What does a bacterial protein look like to a nanobody trying to hold it? The target is a dinitrogenase iron-molybdenum cofactor biosynthesis domain-containing protein, and the sequence may be one domain of it. Its family is named for the metal cluster that nitrogenase uses to turn nitrogen gas into ammonia.

The target's sequence: MKIAMPIFQDRISPRFDFSPEMWIIEVEGEEVVRKETFSTLNLNPHQRMEQLTFNGVDKLICGGIDRFSARELGGRGIEVIQDVIGEAEVVLDQFVKGTLRPGCRCERRQRRRCGWKRGFLLEKK

The binder is a nanobody of 115 residues, numbered here straight along its chain. The starting binder: EVQLVESGGGLVQAGESLRLSCAASGSLEGVYYMGWYRQPPGKQREGVAAIASTGYLLYAESVKGRFAISKANAKNTVYLQMNSLRPEDTAVYYCKVLKPYAEYWGQGTQVTVSS

The predicted pose of the binder on its target:
């Protein structure tokens, strides 16, 4: 299975359409078997979707994403897990463990807010 | 419905070139891109090159500088120029057309590169 994560400064980018970097990660079971990165700095939203599609991405894990982009990715067979906040490596770890949910806040210290038990106030950045 | 016809495969020696073509017909409105994928023996299918409807080009890292994709818009035909072929380029090559909620594949053409 391949997932994509828009990245800004080692965190999930707040915006899909403005991230300067994209991680493409191959996962087998609960193991990361491959990680590639590439620049998205000069790509418009459509070109970002073309890169995901061409690379055989199954799921996009992102922060904010506009409704049009989310729908277009669905038409390309890409599941979108949106509204994710946190450090990229923590988010990836939560995903491979099956604990990542839309709206999850994933910081270096685990919080019970990653789609688990109850809501907390979101920390703003 | 979209129909895809590939041609140009064959057996060549390492270092030689081949040119693949894919002619698309049918309902072509709304196409996101056309491109080439390949399935090496015993391996999963992988992307080789694609051209988006906007003209944006995509290449696998393993073929950059050796392969070139182009499109004849008037004929809805894409070409893959494959230069400096290597034995690891041996695969069945498939043409793909992507539309919203639909993907179409050709039957594939065999490319075999002997050392």
């Amino acid at each position: 299975m391949k997932i994509a994560m828009p990245i800004f400064q080692d965190r999930i980018s707040p915006r899909f359409d403005f991230s300067p970097e994209m991680w493409i990660i191959e996962v087998e079971g609960e193991e990361v078997v491959r990680k590639e990165t590439f620049s998205t700095l000069n790509l418009n939203p459509h070109q970002r979707m073309e890169q995901l599609t061409f690379n055989g991405v199954d799921k996009l894990i992102c922060g904010g994403i506009d409704r049009f982009s989310a729908r277009e990715l669905g038409g390309r067979g890409i599941e979108v897990i949106q509204d994710v906040i946190g450090e990229a490596e923590v988010v990836l770890d939560q995903f491979v463990k099956g604990t990542l949910r839309p709206g999850c806040r994933c910081e270096r210290r685990q919080r019970r807010r990653c789609g688990w038990k109850r809501g907390f106030l979101l920390e703003k950045k | 419905e979209v129909q895809l016809v590939e041609s140009g495969g064959g057996l060549v020696q390492a270092g030689e070139s081949l040119r693949l073509s894919c002619a698309a017909s049918g309902s072509l409105e709304g196409v996101y891109y056309m491109g080439w994928y390949r399935q090496p023996p015993g391996k999963q299918r992988e992307g080789v090159a694609a051209i988006a409807s906007t003209g944006y080009l995509l290449y696998a890292e393993s073929v950059k500088g050796r392969f070139a994709i182009s499109k004849a818009n008037a004929k809805n035909t894409v070409y893959l120029q494959m230069n400096s072929l290597r034995p690891e380029d041996t695969a069945v090559y498939y043409c793909k057309v992507l539309k919203p909620y639909a993907e179409y594949w050709g039957q594939g053409t065999q490319v075999t590169v002997s050392s």

Where does it sit? Mostly against target helices, on a surface that mixes polar Gln47 and Gln51, acidic Glu50, small Thr53, greasy Phe54 and basic Arg76, with Gly74 and Gly75 at one edge. The first CDR loop brings Tyr32 and Tyr33, the second Ala50, Ala52, Tyr56 and Leu58, and the third Leu98 and Tyr101.

Every structure and every verdict on binding here is computed; none is measured. Each round alters the running best, and its changes are kept only if the prediction improves.

Would the p.Pro100Arg variant hurt the binder's grip on the target?

Result: No, it is predicted to improve it, and Arg100 is carried forward. Position 100 is in the third CDR loop, where proline makes only slight contact with the target's Gly75. Arginine packs against Gly75 and forms a salt bridge with the target's Glu72. Opposite charges probably account for the gain, even though neighbouring Tyr101 gives up its contact with Gly74.

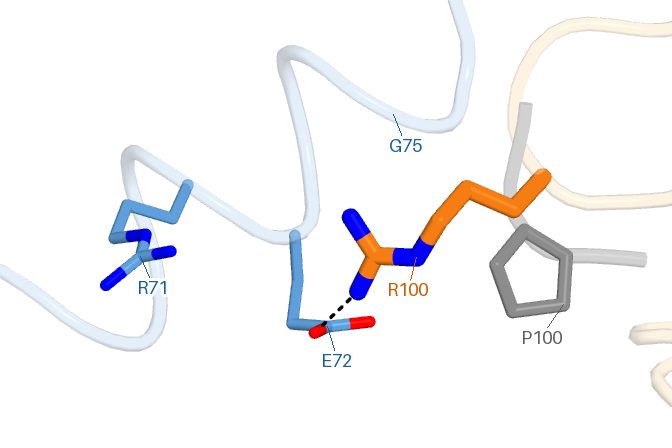
Close-up of p.Pro100Arg, with the old side chain in gray, the new one in orange, and target residues Arg71, Glu72 and Gly75 in blue. Each close-up shows one of several predicted models, with close polar atoms joined by dashes; only those that persist from model to model count as bonds in the text.

Does the p.Tyr33His + p.Ala50Gln + p.Tyr59Phe + p.Arg100Ser variant bind the target more tightly than the running best does?

Result: No, less tightly, the prediction says, so the running best stays. The binder shifts to a different pose. His33 now hydrogen-bonds to the target's Asp58 and to the backbone of Gly77, Gln50 has only a slight contact with Arg76, and Phe59 has no steady one. Ser100 reaches the target's Glu79 instead of Glu72. Serine carries no charge, so losing the salt bridge may contribute, but four changes at once cannot be told apart.

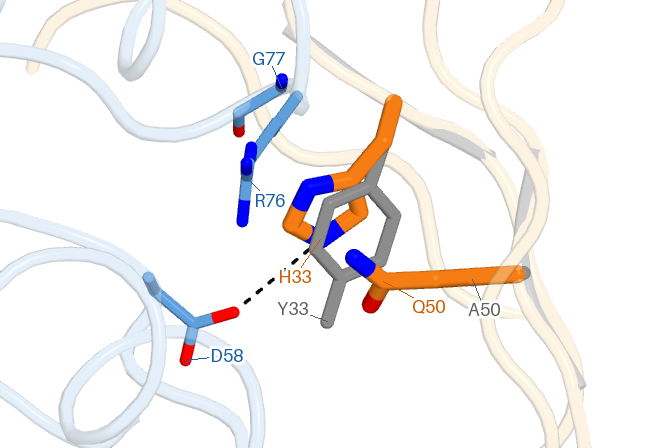
Close-up of p.Tyr33His and p.Ala50Gln, the old binder laid onto the new pose, with target residues Asp58, Arg76 and Gly77.

Does p.Tyr101Phe improve complementarity at the interface with the target?

Result: No, predicted binding is unchanged, and Tyr101 stays. In the third CDR loop, residue 101 packs on the target's Gly75 and joins it by a hydrogen bond between the two backbones. Phenylalanine keeps both. The two side chains differ only by a hydroxyl, which makes no contact of its own here, so its loss plausibly costs nothing.

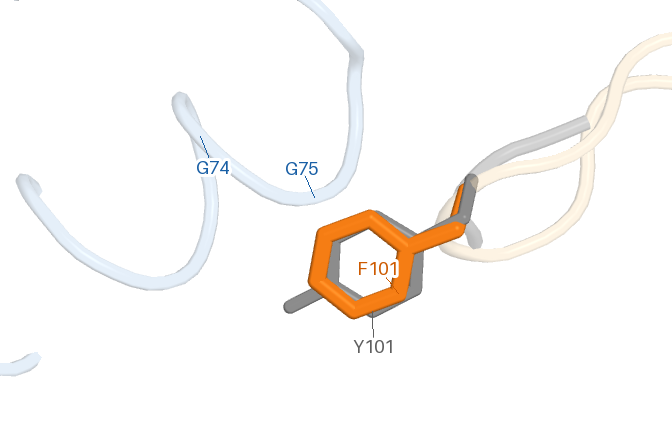
Close-up of p.Tyr101Phe beside target residues Gly74 and Gly75.

Would p.Tyr32Phe + p.Ala52Ile + p.Tyr56Ile + p.Leu58Phe be considered an affinity-maturing change?

Result: No, it is predicted to erode affinity, and by a large margin; the running best stands. Before the change, Tyr32 packs on the target's Arg76 and hydrogen-bonds to Glu72, Ala52 packs on Glu50, Tyr56 packs on Gln47 and Glu50 while hydrogen-bonding to Gln51, and Leu58 covers Glu50, Gln51 and Phe54. Afterwards the model offers no placement to trust, so there are no new contacts to compare. Removing two tyrosine hydroxyls from a polar surface may be part of the trouble.

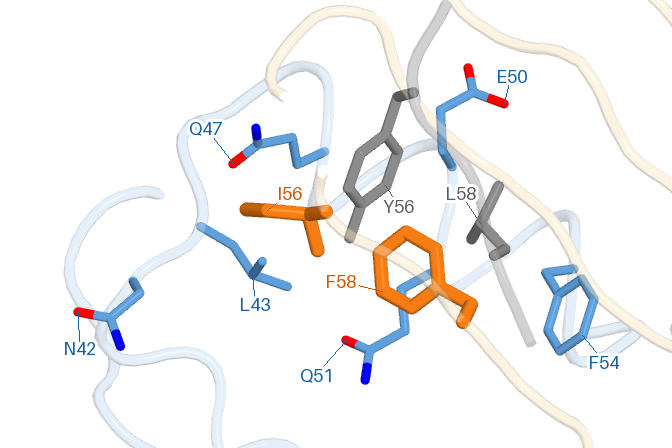
Close-up of p.Leu58Phe and p.Tyr56Ile, with target residues Asn42, Leu43, Gln47, Glu50, Gln51 and Phe54.

Does the p.Arg100Gln variant hold on to the target more tightly?

Result: Seemingly not; its predicted grip loosens greatly, and Arg100 stays. This is a single change, so the loss belongs to it. Arginine pairs with the target's Glu72 and packs on Gly75; with glutamine, no reliable pose emerges. Glutamine is polar but uncharged, so it cannot replace the salt bridge, which is the likeliest reason.

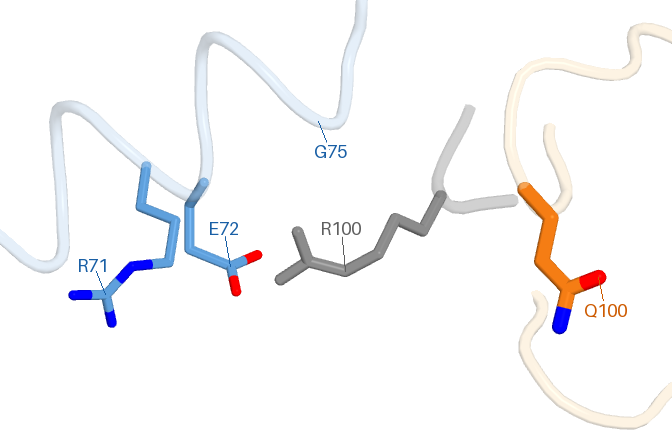
Close-up of p.Arg100Gln, with target residues Arg71, Glu72 and Gly75.

Would the p.Tyr56Phe variant hurt the binder's grip on the target?

Result: Yes, it is predicted to weaken binding, and Tyr56 is retained. In the second CDR loop, tyrosine packs on the target's Gln47 and Glu50 and hydrogen-bonds to Gln51. Phenylalanine keeps the packing and even adds Leu43, but the hydrogen bond disappears. The ring alone, it seems, is not enough beside polar Gln51.

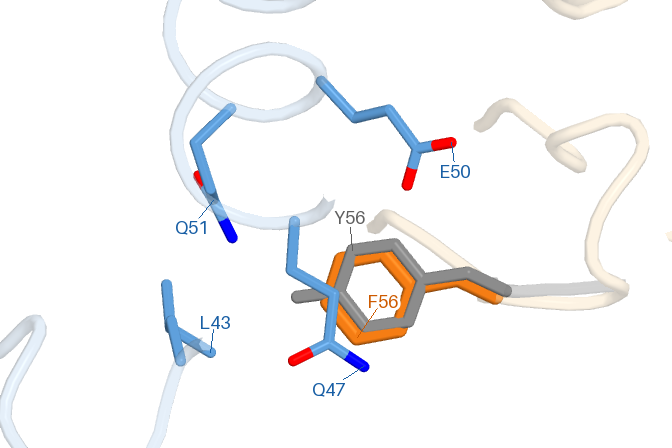
Close-up of p.Tyr56Phe, with target residues Leu43, Gln47, Glu50 and Gln51.

Does the p.Leu98Val variant bind the target more tightly than the running best does?

Result: No, just as tightly, by prediction, so Leu98 remains. This third-loop residue packs on the target's Thr53, and so does valine. Both side chains are greasy and similar in size, which probably explains why the exchange makes so little difference.

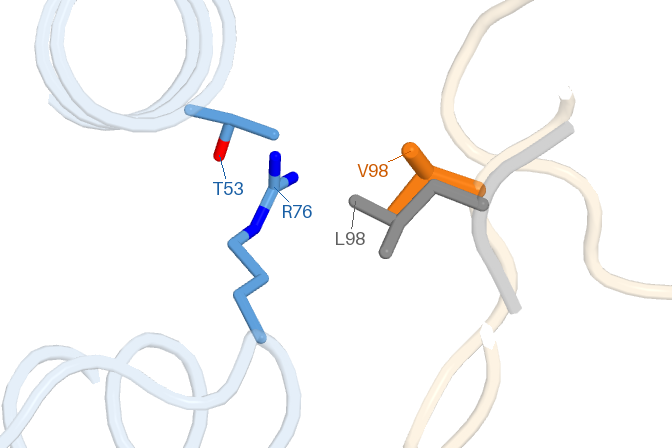
Close-up of p.Leu98Val, with target residues Thr53 and Arg76.

Does p.Tyr56Glu improve complementarity at the interface with the target?

Result: No, predicted binding worsens, and Tyr56 stays again. The tyrosine's packing on the target's Gln47 and Glu50 and its hydrogen bond to Gln51 shrink to a slight touch on Gln47. Arg100 also loses its packing on Gly75. A negative side chain next to the target's own Glu50 is a likely source of the trouble.

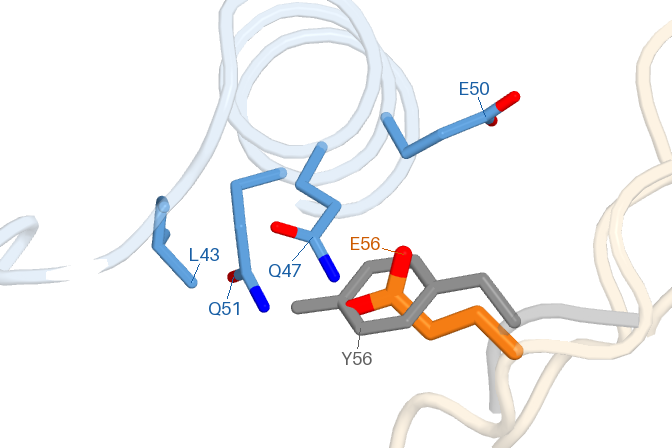
Close-up of p.Tyr56Glu, with target residues Leu43, Gln47, Glu50 and Gln51.

Would p.Tyr33Gln be considered an affinity-maturing change?

Result: Yes, it is predicted to mature affinity, and Gln33 joins Arg100 in the running best. In the first CDR loop, Tyr33 packs on the target's Thr53 and Phe54. Glutamine trades that for hydrogen bonds to both the side chain and the backbone of Glu50. Nearby, Tyr32 gains packing on Thr53 but loses its hydrogen bond to Glu72. A polar amide probably suits Glu50 better than an aromatic ring does.

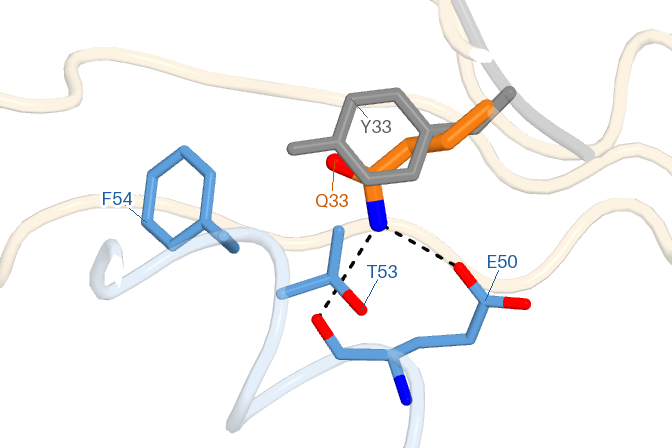
Close-up of p.Tyr33Gln, with target residues Glu50, Thr53 and Phe54.

Does the p.Tyr32Lys + p.Ala50Met + p.Tyr56Asn + p.Tyr59Val variant hold on to the target more tightly?

Result: Seemingly not; its predicted grip loosens greatly, and none of the four is kept. They replace Tyr32 on the target's Thr53 and Arg76, Ala50 on Phe54, Tyr56 on Leu43, Gln47, Glu50 and Gln51, and Tyr59, which only grazes Phe54. No dependable pose follows. Lysine would bring a positive charge towards Arg76, a possible clash of like charges, though the blame cannot be divided.

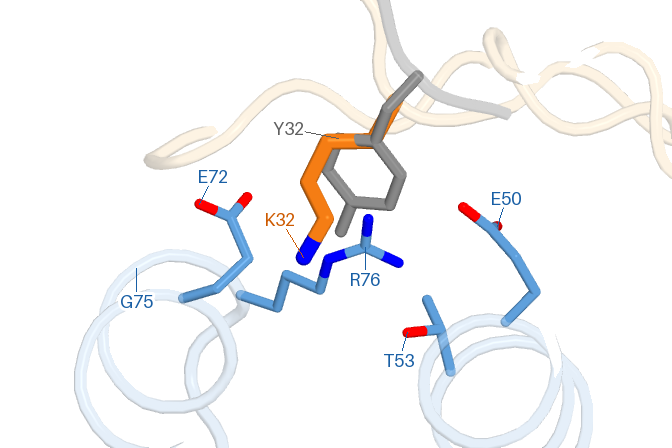
Close-up of p.Tyr32Lys, laid onto the earlier design's pose, with target residues Glu50, Thr53, Glu72, Gly75 and Arg76.

Would the p.Tyr56Thr variant hurt the binder's grip on the target?

Result: Yes, it is predicted to weaken binding severely, so Tyr56 holds its place. Threonine makes a hydrogen bond to the target's Glu50, and Gln33 gains one to Thr53. Yet the packing on Leu43, Gln47 and Glu50 is gone, along with the hydrogen bond to Gln51. Threonine is probably just too small to cover what tyrosine covers.

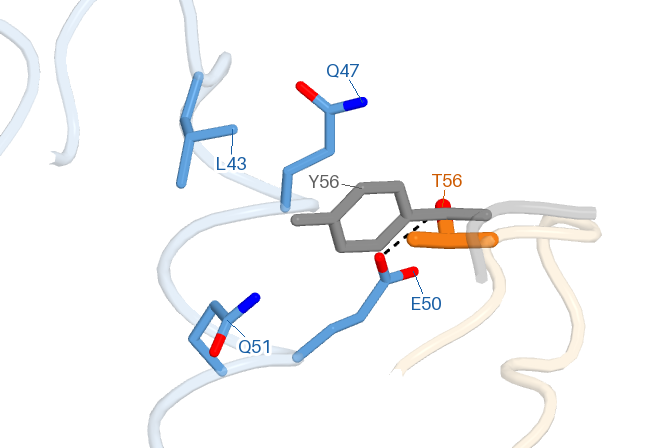
Close-up of p.Tyr56Thr, with target residues Leu43, Gln47, Glu50 and Gln51.

Does the p.Gln33Phe + p.Tyr59Ile + p.Leu98Gln + p.Tyr101His variant bind the target more tightly than the running best does?

Result: No, less tightly, according to the prediction, and the running best is unchanged. Phe33 packs on the target's Thr53 and Phe54 but loses both hydrogen bonds to Glu50, which a purely greasy ring cannot make. Gln98 packs on Thr53, and Tyr37 gains packing on Phe54. Against that, His101 loses the backbone hydrogen bond to Gly75 and Ile59 finds no steady contact, while Tyr32 leaves Thr53 and Ala52 leaves Glu50. The share of each change remains unknown.

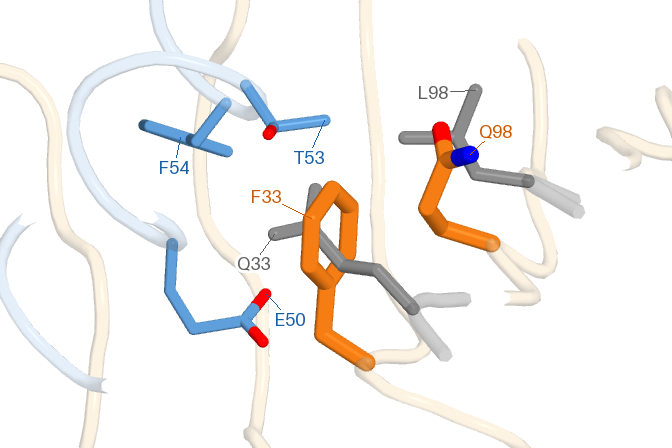
Close-up of p.Gln33Phe and p.Leu98Gln, with target residues Glu50, Thr53 and Phe54.

Does p.Gln33Trp + p.Tyr56Gln + p.Arg100Gln + p.Tyr101Val improve complementarity at the interface with the target?

Result: No, predicted binding worsens drastically, and all four are dropped. At stake are Gln33's hydrogen bonds to the target's Glu50, Tyr56's broad contact around Gln51, Arg100's salt bridge with Glu72 and Tyr101's backbone link to Gly75. The variant yields no trustworthy pose. Losing the charge at position 100 is a plausible contributor, since that change alone is already costly, but the others may matter too.

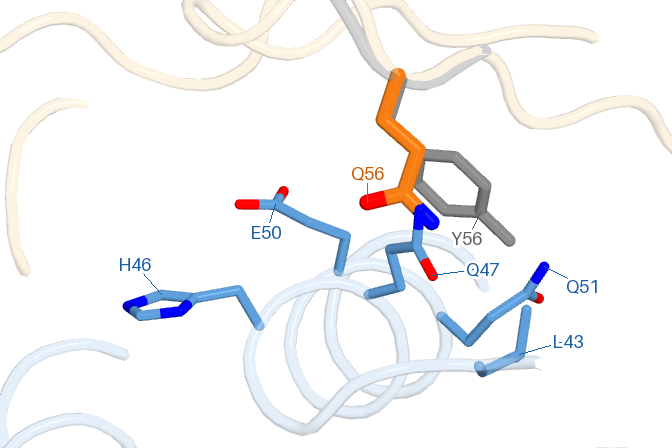
Close-up of p.Tyr56Gln, laid onto the earlier design's pose, with target residues Leu43, His46, Gln47, Glu50 and Gln51.

Would p.Ala50Ser + p.Thr54Asp + p.Leu58Ile + p.Tyr101Gly be considered an affinity-maturing change?

Result: Yes, it is predicted to mature affinity, and all four changes enter the running best. Ser50 still packs on the target's Phe54, and Ile58 still covers Glu50, Gln51 and Phe54. Gly101 gives up side-chain packing but keeps the backbone hydrogen bond to Gly75. Asp54, where threonine had no steady contact, hydrogen-bonds to His46. Elsewhere, Tyr32 regains Glu72 but leaves Thr53, Gln33 adds packing on Thr53, and Leu98 adds Arg76. The new polar contact with His46 may help, but no single change can claim the gain.

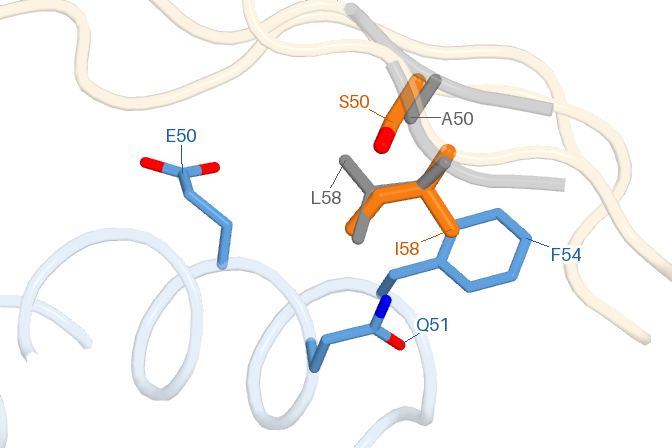
Close-up of p.Leu58Ile and p.Ala50Ser, with target residues Glu50, Gln51 and Phe54.

Does the p.Ala52Arg + p.Tyr56Trp + p.Tyr59Arg + p.Arg100Pro variant hold on to the target more tightly?

Result: Seemingly not; its predicted grip loosens greatly, and the running best survives intact. Small Ala52 packs on the target's Glu50, Tyr56 holds Gln47, Glu50 and Gln51, Tyr59 grazes Phe54, and Arg100 pairs with Glu72. The altered binder has no convincing pose. Proline cannot form the salt bridge, which may be one cause among several.

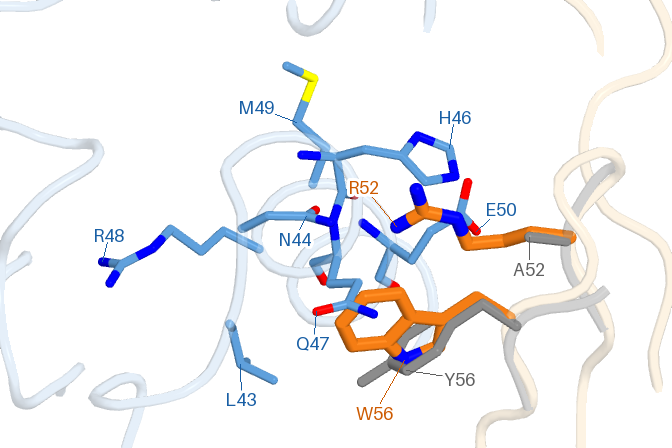
Close-up of p.Tyr56Trp and p.Ala52Arg, laid onto the earlier design's pose, with target residues Leu43, Asn44, His46, Gln47, Arg48, Met49 and Glu50.

Would the p.Gln33Lys + p.Tyr59Gln + p.Leu98Asp + p.Gly101Pro variant hurt the binder's grip on the target?

Result: Yes, it is predicted to weaken binding by a wide margin, and nothing is carried forward. The residues replaced are Gln33, bonded to the target's Glu50 and packed on Thr53; Tyr59, near Phe54; Leu98, on Thr53 and Arg76; and Gly101, joined to Gly75 through the backbone. The model finds no firm pose. Rigid proline in place of flexible glycine may disturb that backbone link, but the round does not isolate it.

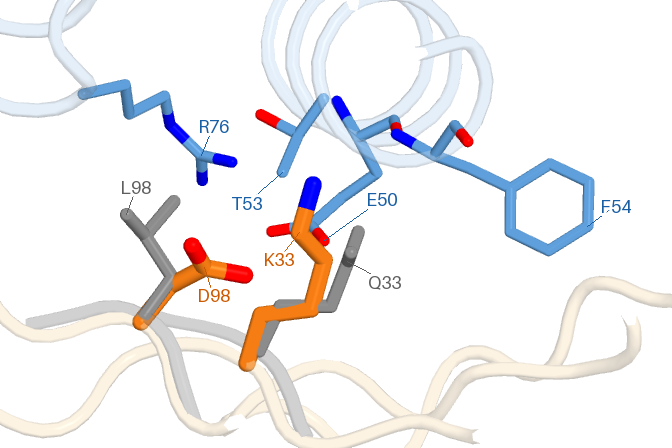
Close-up of p.Gln33Lys and p.Leu98Asp, laid onto the earlier design's pose, with target residues Glu50, Thr53, Phe54 and Arg76.

Does the p.Ser50Ala + p.Tyr56Phe + p.Ile58Leu + p.Gly101Tyr variant bind the target more tightly than the running best does?

Result: No, far less tightly, by prediction, and the running best stays as it is. Ala50 and Leu58 keep the contacts of the residues they replace, and Tyr101 keeps the backbone bond to the target's Gly75 while adding packing. Phe56 gains Leu43 but loses the hydrogen bond to Gln51, as expected without a hydroxyl. Tyr32 gains Thr53 but loses Glu72, Gln33 leaves Thr53, and Asp54 loses His46. These contacts do not fully explain so large a drop.

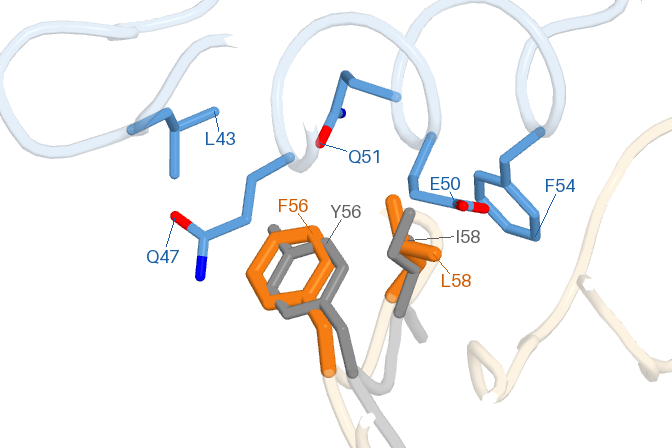
Close-up of p.Tyr56Phe and p.Ile58Leu, with target residues Leu43, Gln47, Glu50, Gln51 and Phe54.

So which design is the overall best? It is the one that combines p.Tyr33Gln, p.Ala50Ser, p.Thr54Asp, p.Leu58Ile, p.Pro100Arg and p.Tyr101Gly, and it is predicted to bind far better than the start.

The final binder: EVQLVESGGGLVQAGESLRLSCAASGSLEGVYQMGWYRQPPGKQREGVASIASDGYLIYAESVKGRFAISKANAKNTVYLQMNSLRPEDTAVYYCKVLKRGAEYWGQGTQVTVSS

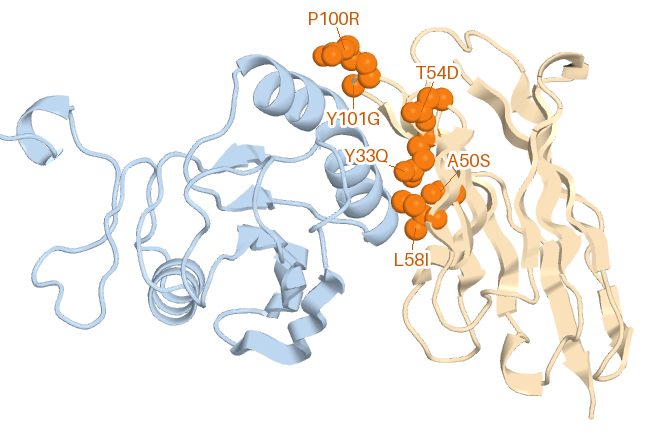
The whole final complex, with the target in pale blue, the binder in pale orange, and the side chains that differ from the start as orange spheres.

What, then, does this target want from a binder? The predictions speak most clearly at three binder positions. Position 100 favors a positive charge to meet the target's Glu72, even with Arg71 close by; uncharged glutamine fails there on its own. Position 56 favors tyrosine, which offers both a broad ring and a hydrogen bond to Gln51. Phenylalanine, glutamate and threonine each fall short alone, so neither the ring nor polarity suffices. Position 33 favors glutamine, bonded to Glu50, over the original tyrosine.

Elsewhere the advice is softer. Position 98 accepts leucine or valine against Thr53; glutamine and aspartate appear only in losing groups. Position 101 seems to matter mainly for its backbone bond to Gly75: phenylalanine matches tyrosine, and glycine belongs to a winning group. Small residues at 50 and a greasy leucine or isoleucine at 58 suit the area around Phe54, and aspartate at 54 may help through His46, though that evidence comes from grouped changes. Tyr32 and Ala52 look worth keeping, but their replacements are never tested alone.

What do the predictions advise against? Chiefly, removing the charge at 100 or trimming the tyrosine at 56. Replacing several contact residues at once is also risky: it usually loses here, and it hides which change is to blame.